# Editing a nanobody against a PglD N-terminal domain-containing protein

Our target is a bacterial PglD N-terminal domain-containing protein: MARQLVIYGAGGFGREVLQVVRDINGARPGTWDVVGFALDEQFVSASLVQGLPVVGSVDWLARNPQVEVVIAIGAPAARCRIARRIAQEVGNRFATLVHPRAWLGQNVQVGEGSVICAGALVTTDISIASHVHVNIGATIGHDAILGDFVTLNPSVNVSGNVHLAEGVEVGTGSVLLPKVIVGEWAIVGAGAVVTREVPADATVVGAPARVIKTRSHGWQGQ

Our starting nanobody, numbered sequentially along its chain, is: EVQLVESGGGLVQPGRSLTLSCAASGFPVSTGRMGWYRQAPGKQRELVAAIAGNNTAYADSVKGRFTISRDNAKNSIYLQMNSLRPEDTALYYCAAYEFYASLGKKYWGQGTQVTVSS

In silico complex, binder last:
């Protein structure tokens, strides 16, 4: 029987996640029954998104405990807040989505709530935690460790033995050299070449990447 | 209930070694994601070393000097700290990340103090 799914977030990435689910069903018919989109009522601007209803908010999830949820919000801080709210208030299971055109090698772990998009190449001996987004065309080298709520934007290249701590957001087209550690809730600007450790809460840009901003500890919870 | 108990800290002279231990209960070290963090006075807590399965990662400042390891039988992780420097002085925390939780939860130990001075 198809598992029921709601996509939390109806923006651009929400529609891309819908495409991931439709492609999964195309490859394996009857996998998912997409009920629609969920988001807070104050953000609802349309009753339909790509032909599917906006079914409600967290209260709707509470009334539909059998429905699984995937959070389709790219920014790690926002995704983390929503994941915590859902887990604390209602407890619906989080779906894990792997596009049929993604390639995952051996000994790859993918945590609950994560989304692996089309064209992602995930090699071997890799730990991907919960609520991680690996976007279109991203690559992950051997022995990499990705923490919870990490976002790899399109065409990111993560080399071998890289550690991305919780909440790291990596901008489109960035390159992370082997054995680099990126600290919790750091931001790597698009097109950056990261050659050295990135401190927690820092924003780095450029090639080679340099720190341009450091936020206070805990900024992601504000 | 997850509990992490660090031990092995102390006062040591520069160039010497220490081994930190973290005993876990309520959390399977064999399959868990764990790490060592440190916080020096007036500084932010920083990752020192991480382990998940056979994968290890190290901060630049400790590469080649520190080694993280695991003993599944004792449900413990260790941090072997060689060639200690005054800048390694910090409160060292063991951390565990619940890999299979729907909301990735981080657990912390109480910390063990390492002081490197002559």
């Amino acid at each position: 029987m198809a598992r029921q799914l709601v996509i939390y977030g109806a923006g651009g990435f929400g529609r891309e996640v819908l495409q991931v689910v439709r492609d999964i069903n195309g490859a394996r018919p009857g996998t998912w029954d997409v009920v629609g989109f969920a988001l807070d009522e104050q953000f609802v601007s349309a009753s339909l998104v790509q032909g599917l209803p906006v079914v409600g908010s967290v209260d709707w999830l509470a009334r539909n405990p059998q429905v699984e949820v995937v959070i389709a919000i790219g920014a790690p801080a926002a995704r983390c807040r929503i994941a915590r709210r859902i887990a604390q208030e209602v407890g619906n299971r989080f779906a894990t989505l792997v596009h049929p055109r993604a390639w995952l090698g051996q000994n790859v772990q993918v945590g609950e709530g994560s989304v692996i998009c089309a064209g992602a190449l995930v090699t071997t001996d890799i730990s991907i935690a919960s609520h991680v987004h690996v976007n279109i065309g991203a690559t992950i080298g051997h022995d990499a460790i990705l923490g919870d709520f990490v976002t790899l934007n399109p065409s990111v290249n993560v080399s071998g033995n890289v550690h991305l701590a919780e909440g790291v957001e990596v901008g489109t087209g960035s390159v992370l050299l082997p054995k680099v550690i990126v600290g919790e809730w750091a931001i790597v600007g698009a097109g950056a070449v990261v050659t050295r450790e990135v401190p927690a809460d820092a924003t780095v840009v450029g090639a080679p990447a340099r720190v341009i901003k450091t936020r206070s500890h805990g900024w992601q919870g504000q | 209930e997850v509990q992490l108990v660090e031990s092995g800290g102390g006062l040591v002279q520069p160039g010497r070694s220490l081994t930190l231990s973290c005993a876990a209960s309520g959390f399977p070290v064999s399959t868990g994601r764990m790490g060592w963090y440190r916080q020096a006075p007036g500084k932010q807590r920083e990752l020192v070393a991480a382990i998940a399965g056979n994968n290890t990662a190290y901060a630049d400042s400790v590469k080649g000097r520190f080694t993280i390891s695991r003993d599944n039988a004792k449900n413990s992780i260790y941090l072997q700290m060689n060639s200690l420097r005054p800048e390694d002085t910090a409160l060292y925390y063991c951390a565990a990340y619940e890999f299979y939780a729907s909301l990735g939860k981080k657990y912390w130990g109480q910390g063990t103090q390492v002081t490197v001075s002559s």

Every structure and binding change here is a computer's prediction, not an experimental observation.

## CDR1, CDR2 and the middle of CDR3

R33Y is worth a look, because it is predicted to impair binding. In the binder's first loop, CDR1, a flexible positive side chain becomes an aromatic ring. Neither design can be placed reliably on the target, so contacts offer no explanation. The start remains our baseline, the design to beat.

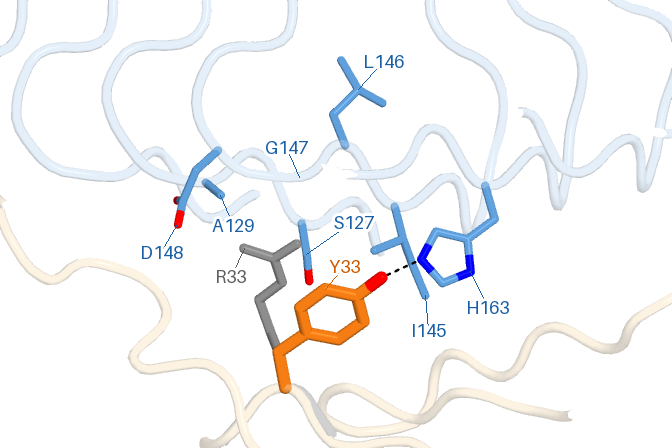
R33Y, with the old side chain gray, the new one orange, and target residues including Ile145, Asp148 and His163 blue. These views use one predicted model apiece and draw its polar contacts as dashes; some don't hold up in repeat predictions, and the text doesn't count them.

L103S/G104A: a worse binder, by prediction. These edits remove a hydrophobic side chain and a flexible glycine from CDR3. Either loss could matter, but we have no dependable pose to consult.

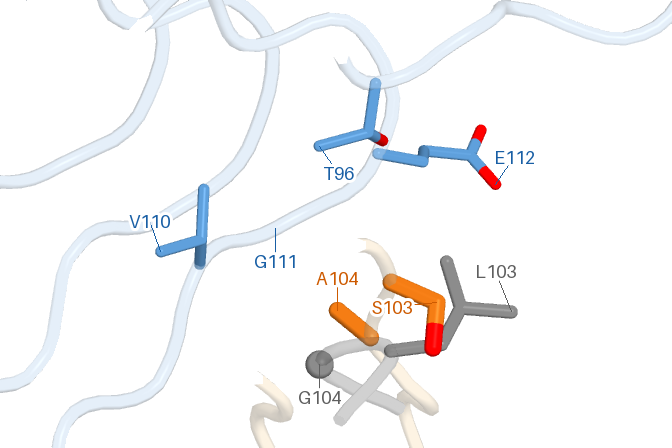
L103S/G104A with target Thr96, Val110 and Glu112, the old binder laid onto the new pose.

The R33Y/A101V/K106R variant goes up against the baseline, and its predicted binding is worse. Alongside the CDR1 tyrosine, CDR3 gains a branched side chain and trades one positive residue for another. The placement stays uncertain, and we cannot single out one edit.

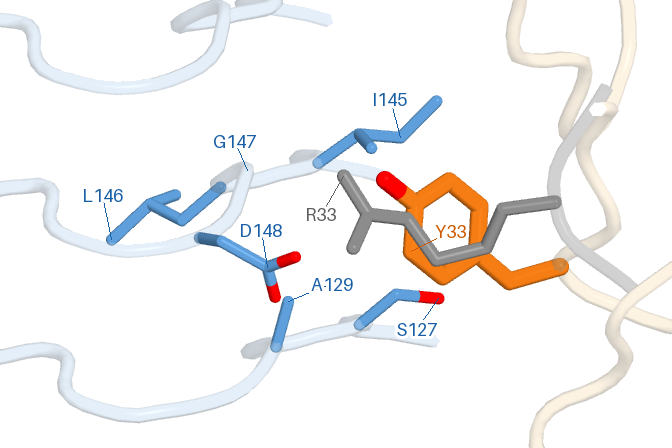
R33Y with target Ser127, Ile145 and Asp148.

We assess F99V, and the modelled binder underperforms the baseline. A large ring in CDR3 gives way to a short, branched side chain. Lost hydrophobic surface may be the cost, though no reliable contacts confirm it.

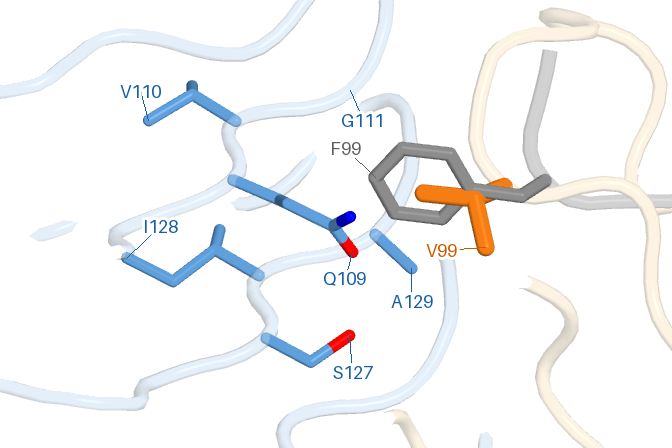
F99V with target Ser127, Ile128 and Ala129.

As for R33Y/A52Y/S102Y, the binder ends up with weaker predicted binding. Each of its three loops receives a tyrosine. Tyrosine is common in antibody interfaces, yet this combination leaves the pose unresolved.

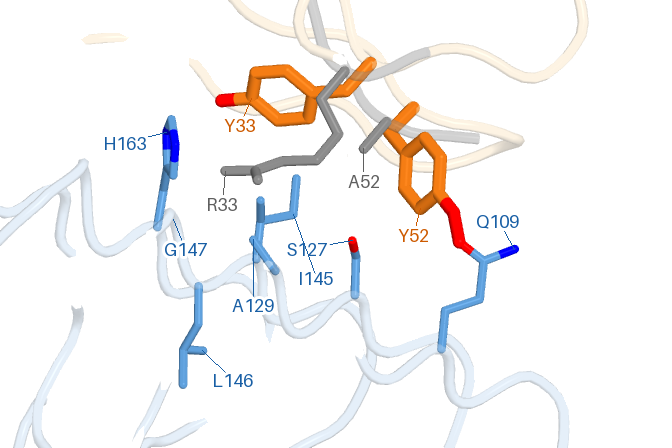
R33Y/A52Y with target Ser127, Ile145 and His163.

A52D/S102D deserves a moment, because it impairs computed binding. CDR2 and CDR3 each gain a negative charge. Carboxylates are costly to bury without a partner, but with no settled pose, that explanation is a guess.

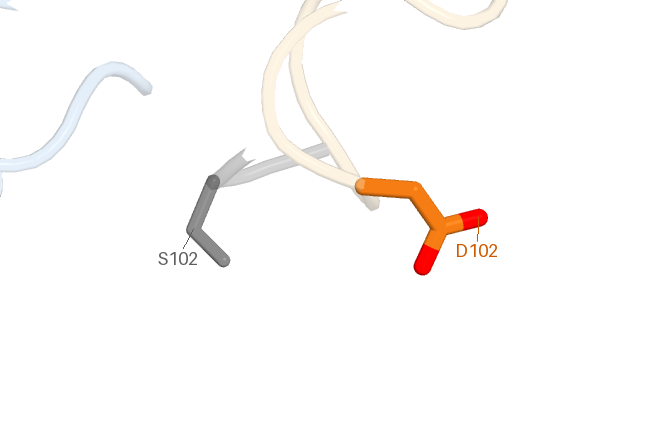
S102D, the old binder laid onto the new pose, with no target residue close enough to draw.

F99L: a weaker predicted binder. Leucine keeps more bulk in CDR3 than valine does and still falls short. Contacts remain uncertain, but the two variants together suggest that phenylalanine's size or flat ring matters.

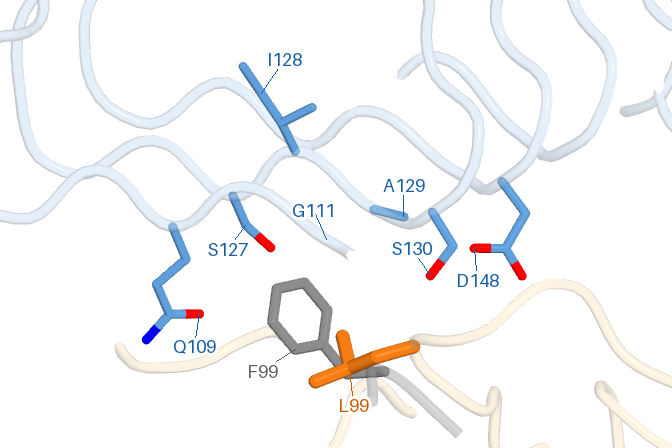
F99L with target Ser127, Ile128 and Ala129.

The S102I/G104E variant is compared with the baseline, and its computed binding is judged worse. CDR3 loses a small hydroxyl side chain and a glycine, gaining bulk and charge. Again we cannot trust the pose, and we keep the starting sequence.

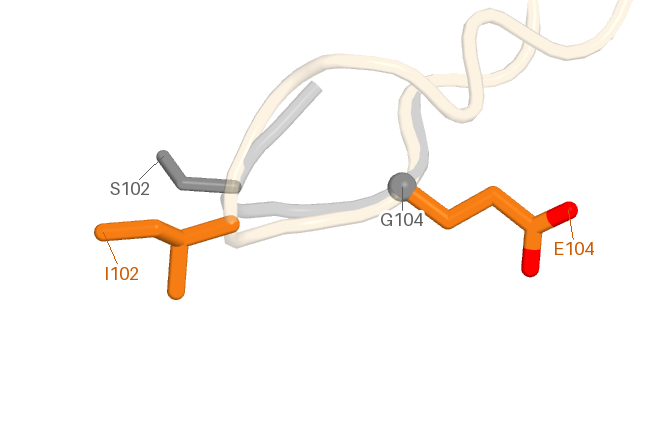
S102I/G104E, the old binder laid onto the new pose, with no target residue within drawing range.

We assess A101V, and the binder is predicted to outperform the baseline. The nanobody now takes a well-defined position, although its Val101 only grazes target Phe94. So light a touch hardly explains the gain; perhaps the branched valine restricts CDR3 to a useful shape. Its earlier appearance with R33Y/K106R shows how companions can mask a helpful edit. We carry A101V forward.

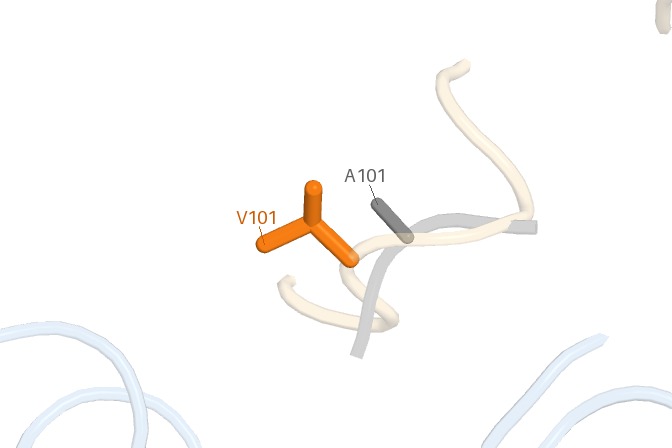
A101V, with no target residue near enough to show.

## Around target Ile145 and Ser127

As for N55H/K106R, the binder ends up with far worse predicted binding. In the baseline, Asn55 of CDR2 hydrogen-bonds to the target backbone at Asp125, Asp143 and Ala144, and rests against Asp143 and Ile145. Lys106 of CDR3 forms a salt bridge with target Glu184.

With both replaced, the pose becomes uncertain. Arginine keeps the charge, so we might suspect that histidine cannot reproduce the small amide's bonding geometry, but the edits are not separated. The baseline stands.

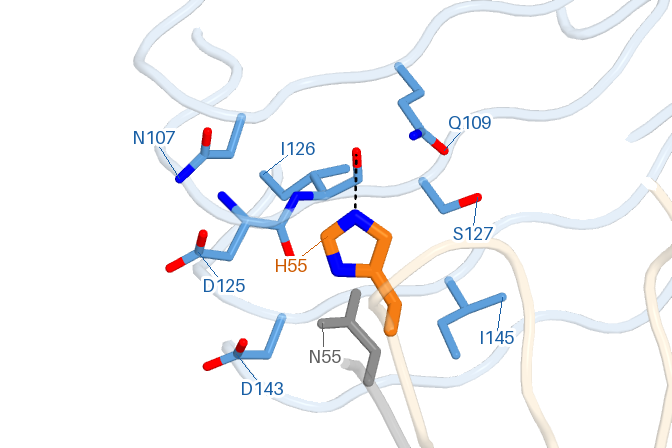
N55H with target Asp125, Asp143 and Ile145.

G32N/R33Y/A52V is worth a look, because it greatly improves predicted binding. In CDR1, neither Gly32 nor Asn32 holds a steady contact. Binder Arg33 lies against target Ala129 and pairs with Asp148, whereas Tyr33 merely brushes target His163. In CDR2, Ala52 meets target Ile145, and the larger Val52 reaches Ser127 too.

The whole pose shifts. Binder Asn55 gains a hydrogen bond to target Ser127, binder Phe99 settles against that same serine, and framework Asp60 meets target Glu197. Meanwhile, Phe99 loses its backbone hydrogen bond to target Ser130, and binder Lys106 loses its salt bridge.

A better overall fit plausibly outweighs those losses. Remember that R33Y alone ranks below the start, so either its effect depends on context or its companions compensate. All three edits join the baseline.

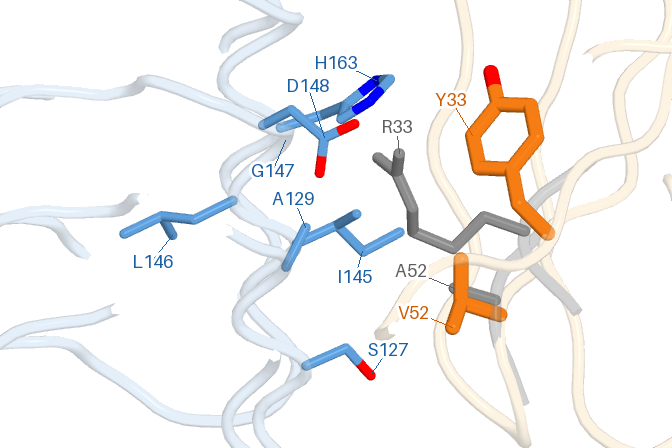
R33Y/A52V with target Ser127, Ile145, Asp148 and His163.

T56I/Y100F: essentially no change in predicted binding. At CDR2 position 56, either side chain only skims target Ile145 and Asn161. In CDR3, Phe100 keeps tyrosine's packing against target Gln109, Gly111, Ser127 and Ile128, and its backbone hydrogen bonds to Glu112 and Ser130. The hydroxyl's bond to Ser127 disappears, while binder Asn55 gains a hydrogen bond to target Asp143 and binder Phe99 reaches target Leu146. The hydroxyl looks dispensable, unless those gains offset its loss. We keep neither edit.

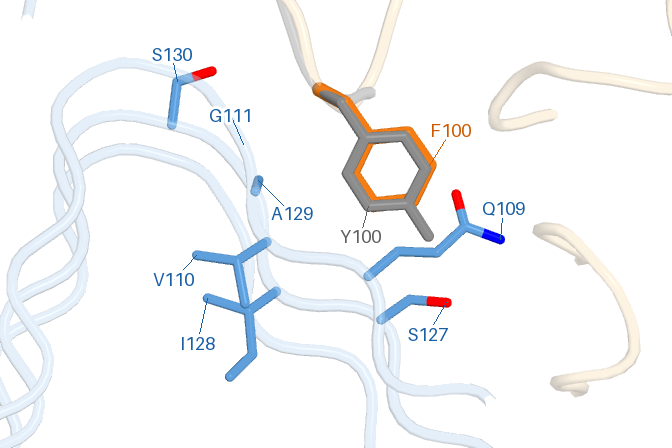
Y100F with target Gln109, Gly111, Ser127 and Ile128.

## The CDR3 contact patch and neighbouring loops

The Y100E/V101A/S102N variant faces the baseline, and its predicted binding is judged far worse. Glutamate puts a charge where the binder's Tyr100 ring lies, and alanine undoes the helpful valine, whose backbone bonds to target Ser130. Binder Ser102 sits against target Phe94, hydrogen-bonds to His131, and uses its backbone to engage Glu112 and Ser130. The variant has no dependable pose, and any of its edits could be disrupting this closely bonded stretch.

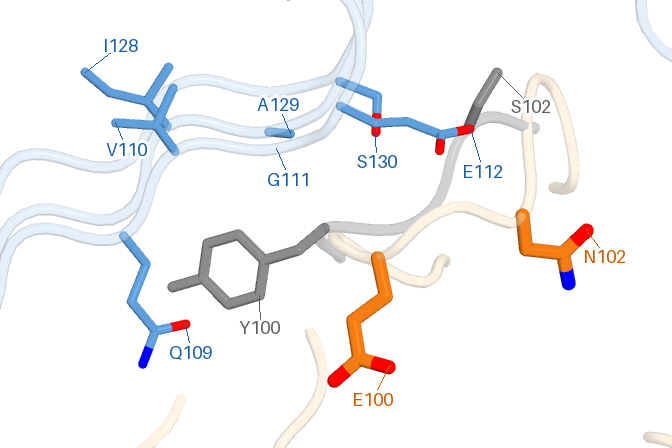
Y100E/S102N with target Gln109, Glu112 and Ser130.

We assess Y33W/V52A, and the modelled binder underperforms the baseline by a wide margin. A bulkier ring replaces the CDR1 tyrosine that brushes target His163, while CDR2 loses the valine lying against target Ser127 and Ile145. The placement becomes unreliable. Crowding at binder position 33, underfilling at 52, or both could be responsible.

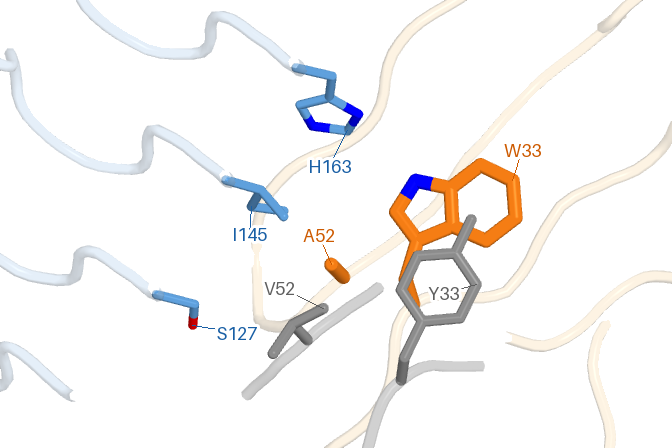
Y33W/V52A with target Ser127, Ile145 and His163.

As for N55Y/Y100F/L103R, the binder ends up binding far worse in the prediction. Its Asn55 hydrogen-bonds to target Ser127 and the Asp125 backbone, and its Leu103 nestles against target Ala83, Arg84 and Phe149. After the edits, no clear pose remains. Tyrosine may be too large for the asparagine's place, and arginine would bring positive charge beside target Arg84. Y100F, tolerated alongside T56I, is the least likely cause.

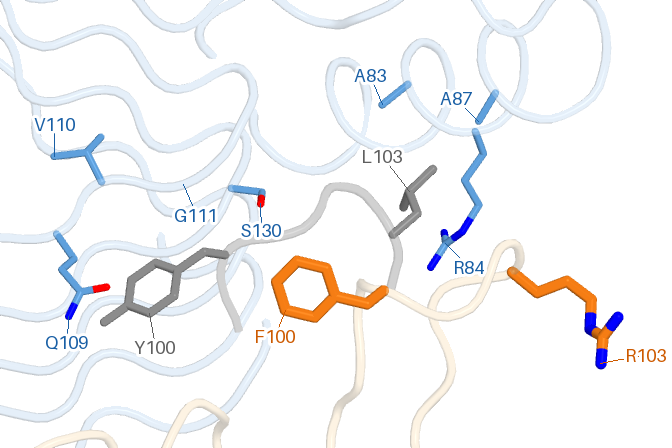
Y100F/L103R with target Ala83, Arg84, Gln109 and Gly111, the variant laid onto the baseline's pose.

Y100T/S102Q merits attention, because it sharply impairs predicted binding. Threonine probably cannot cover the target surface around Gly111 and Ile128 as the ring does, and glutamine may be too long for serine's place beside target Phe94 and His131. The pose again loses definition, and the baseline stays unchanged.

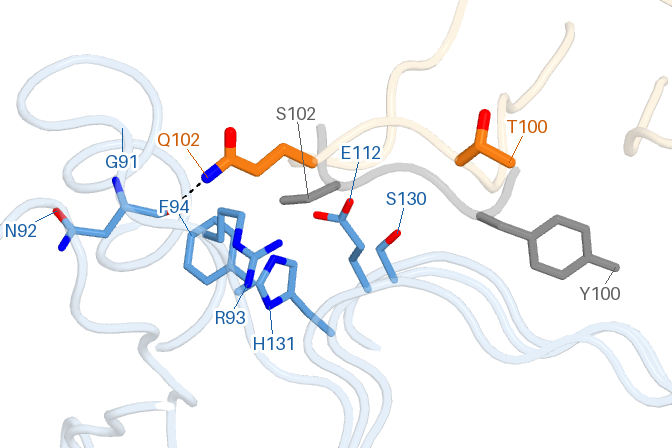
Y100T/S102Q with target Phe94, Glu112, Ser130 and His131.

## Around target Ile145 and Asp148

V52I/Y97K: a better binder, by prediction. Ile52 in CDR2 keeps valine's contacts with target Ser127 and Ile145 while offering more hydrophobic surface. In CDR3, Tyr97 scarcely reaches target Asp148, whereas Lys97 forms a salt bridge with it, supplying a positive partner as binder Arg33 does in an earlier baseline.

Binder Tyr33 now lies against target Ile145 and His163 and hydrogen-bonds to the histidine. In exchange, binder Asn55 loses its bond to target Ser127, and binder Leu103 leaves target Ala83. Fuller packing and charge pairing may both contribute, and we keep both edits.

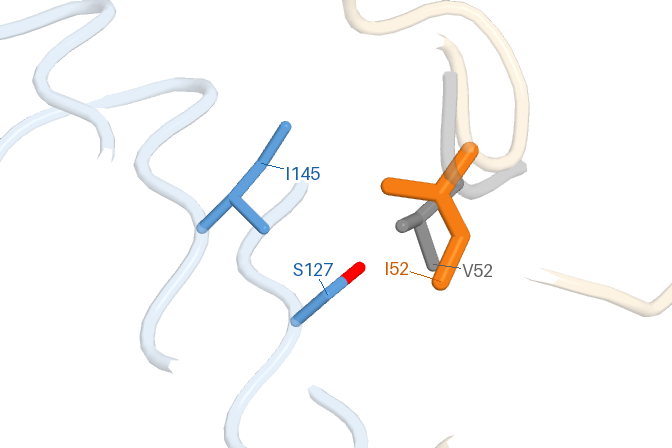
V52I with target Ser127 and Ile145.

## The whole interface

Our best design carries G32N/R33Y/A52I/Y97K/A101V and is predicted to bind far better than the start, with a confidently modelled interface: EVQLVESGGGLVQPGRSLTLSCAASGFPVSTNYMGWYRQAPGKQRELVAAIIGNNTAYADSVKGRFTISRDNAKNSIYLQMNSLRPEDTALYYCAAKEFYVSLGKKYWGQGTQVTVSS

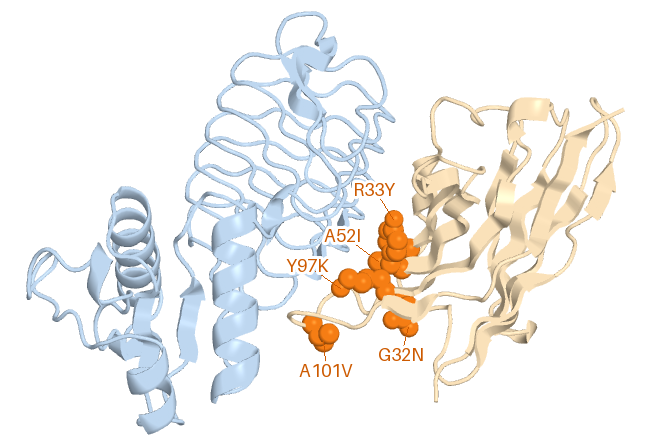
The final complex, with the target pale blue, the binder pale orange, and side chains that differ from the start as orange spheres.

So what does this target want? In the binder's CDR3, the predictions favor aromatic rings at 99 and 100, covering the target strand at Ser127 and Ile128, followed by valine at 101. The best design also keeps a small, polar Ser102 beside target His131 and a hydrophobic Leu103 against target Arg84 and Phe149. Its Lys97 and Lys106 pair with target Asp148 and Glu184, respectively.

Around target Ile145, the predictions favor a binder with a branched hydrophobic residue at 52, accompanied by Tyr33, and a compact Asn55 that bonds to the target backbone. The unedited framework participates too, including Leu47 against target His163 and Ile181.

They disfavor smaller aliphatic residues at binder position 99, and combinations that remove the ring at 100, enlarge 55 or 102, or make 103 polar or charged. The evidence is most direct for Phe99 and Val101; the other preferences rest on grouped edits and modelled contacts.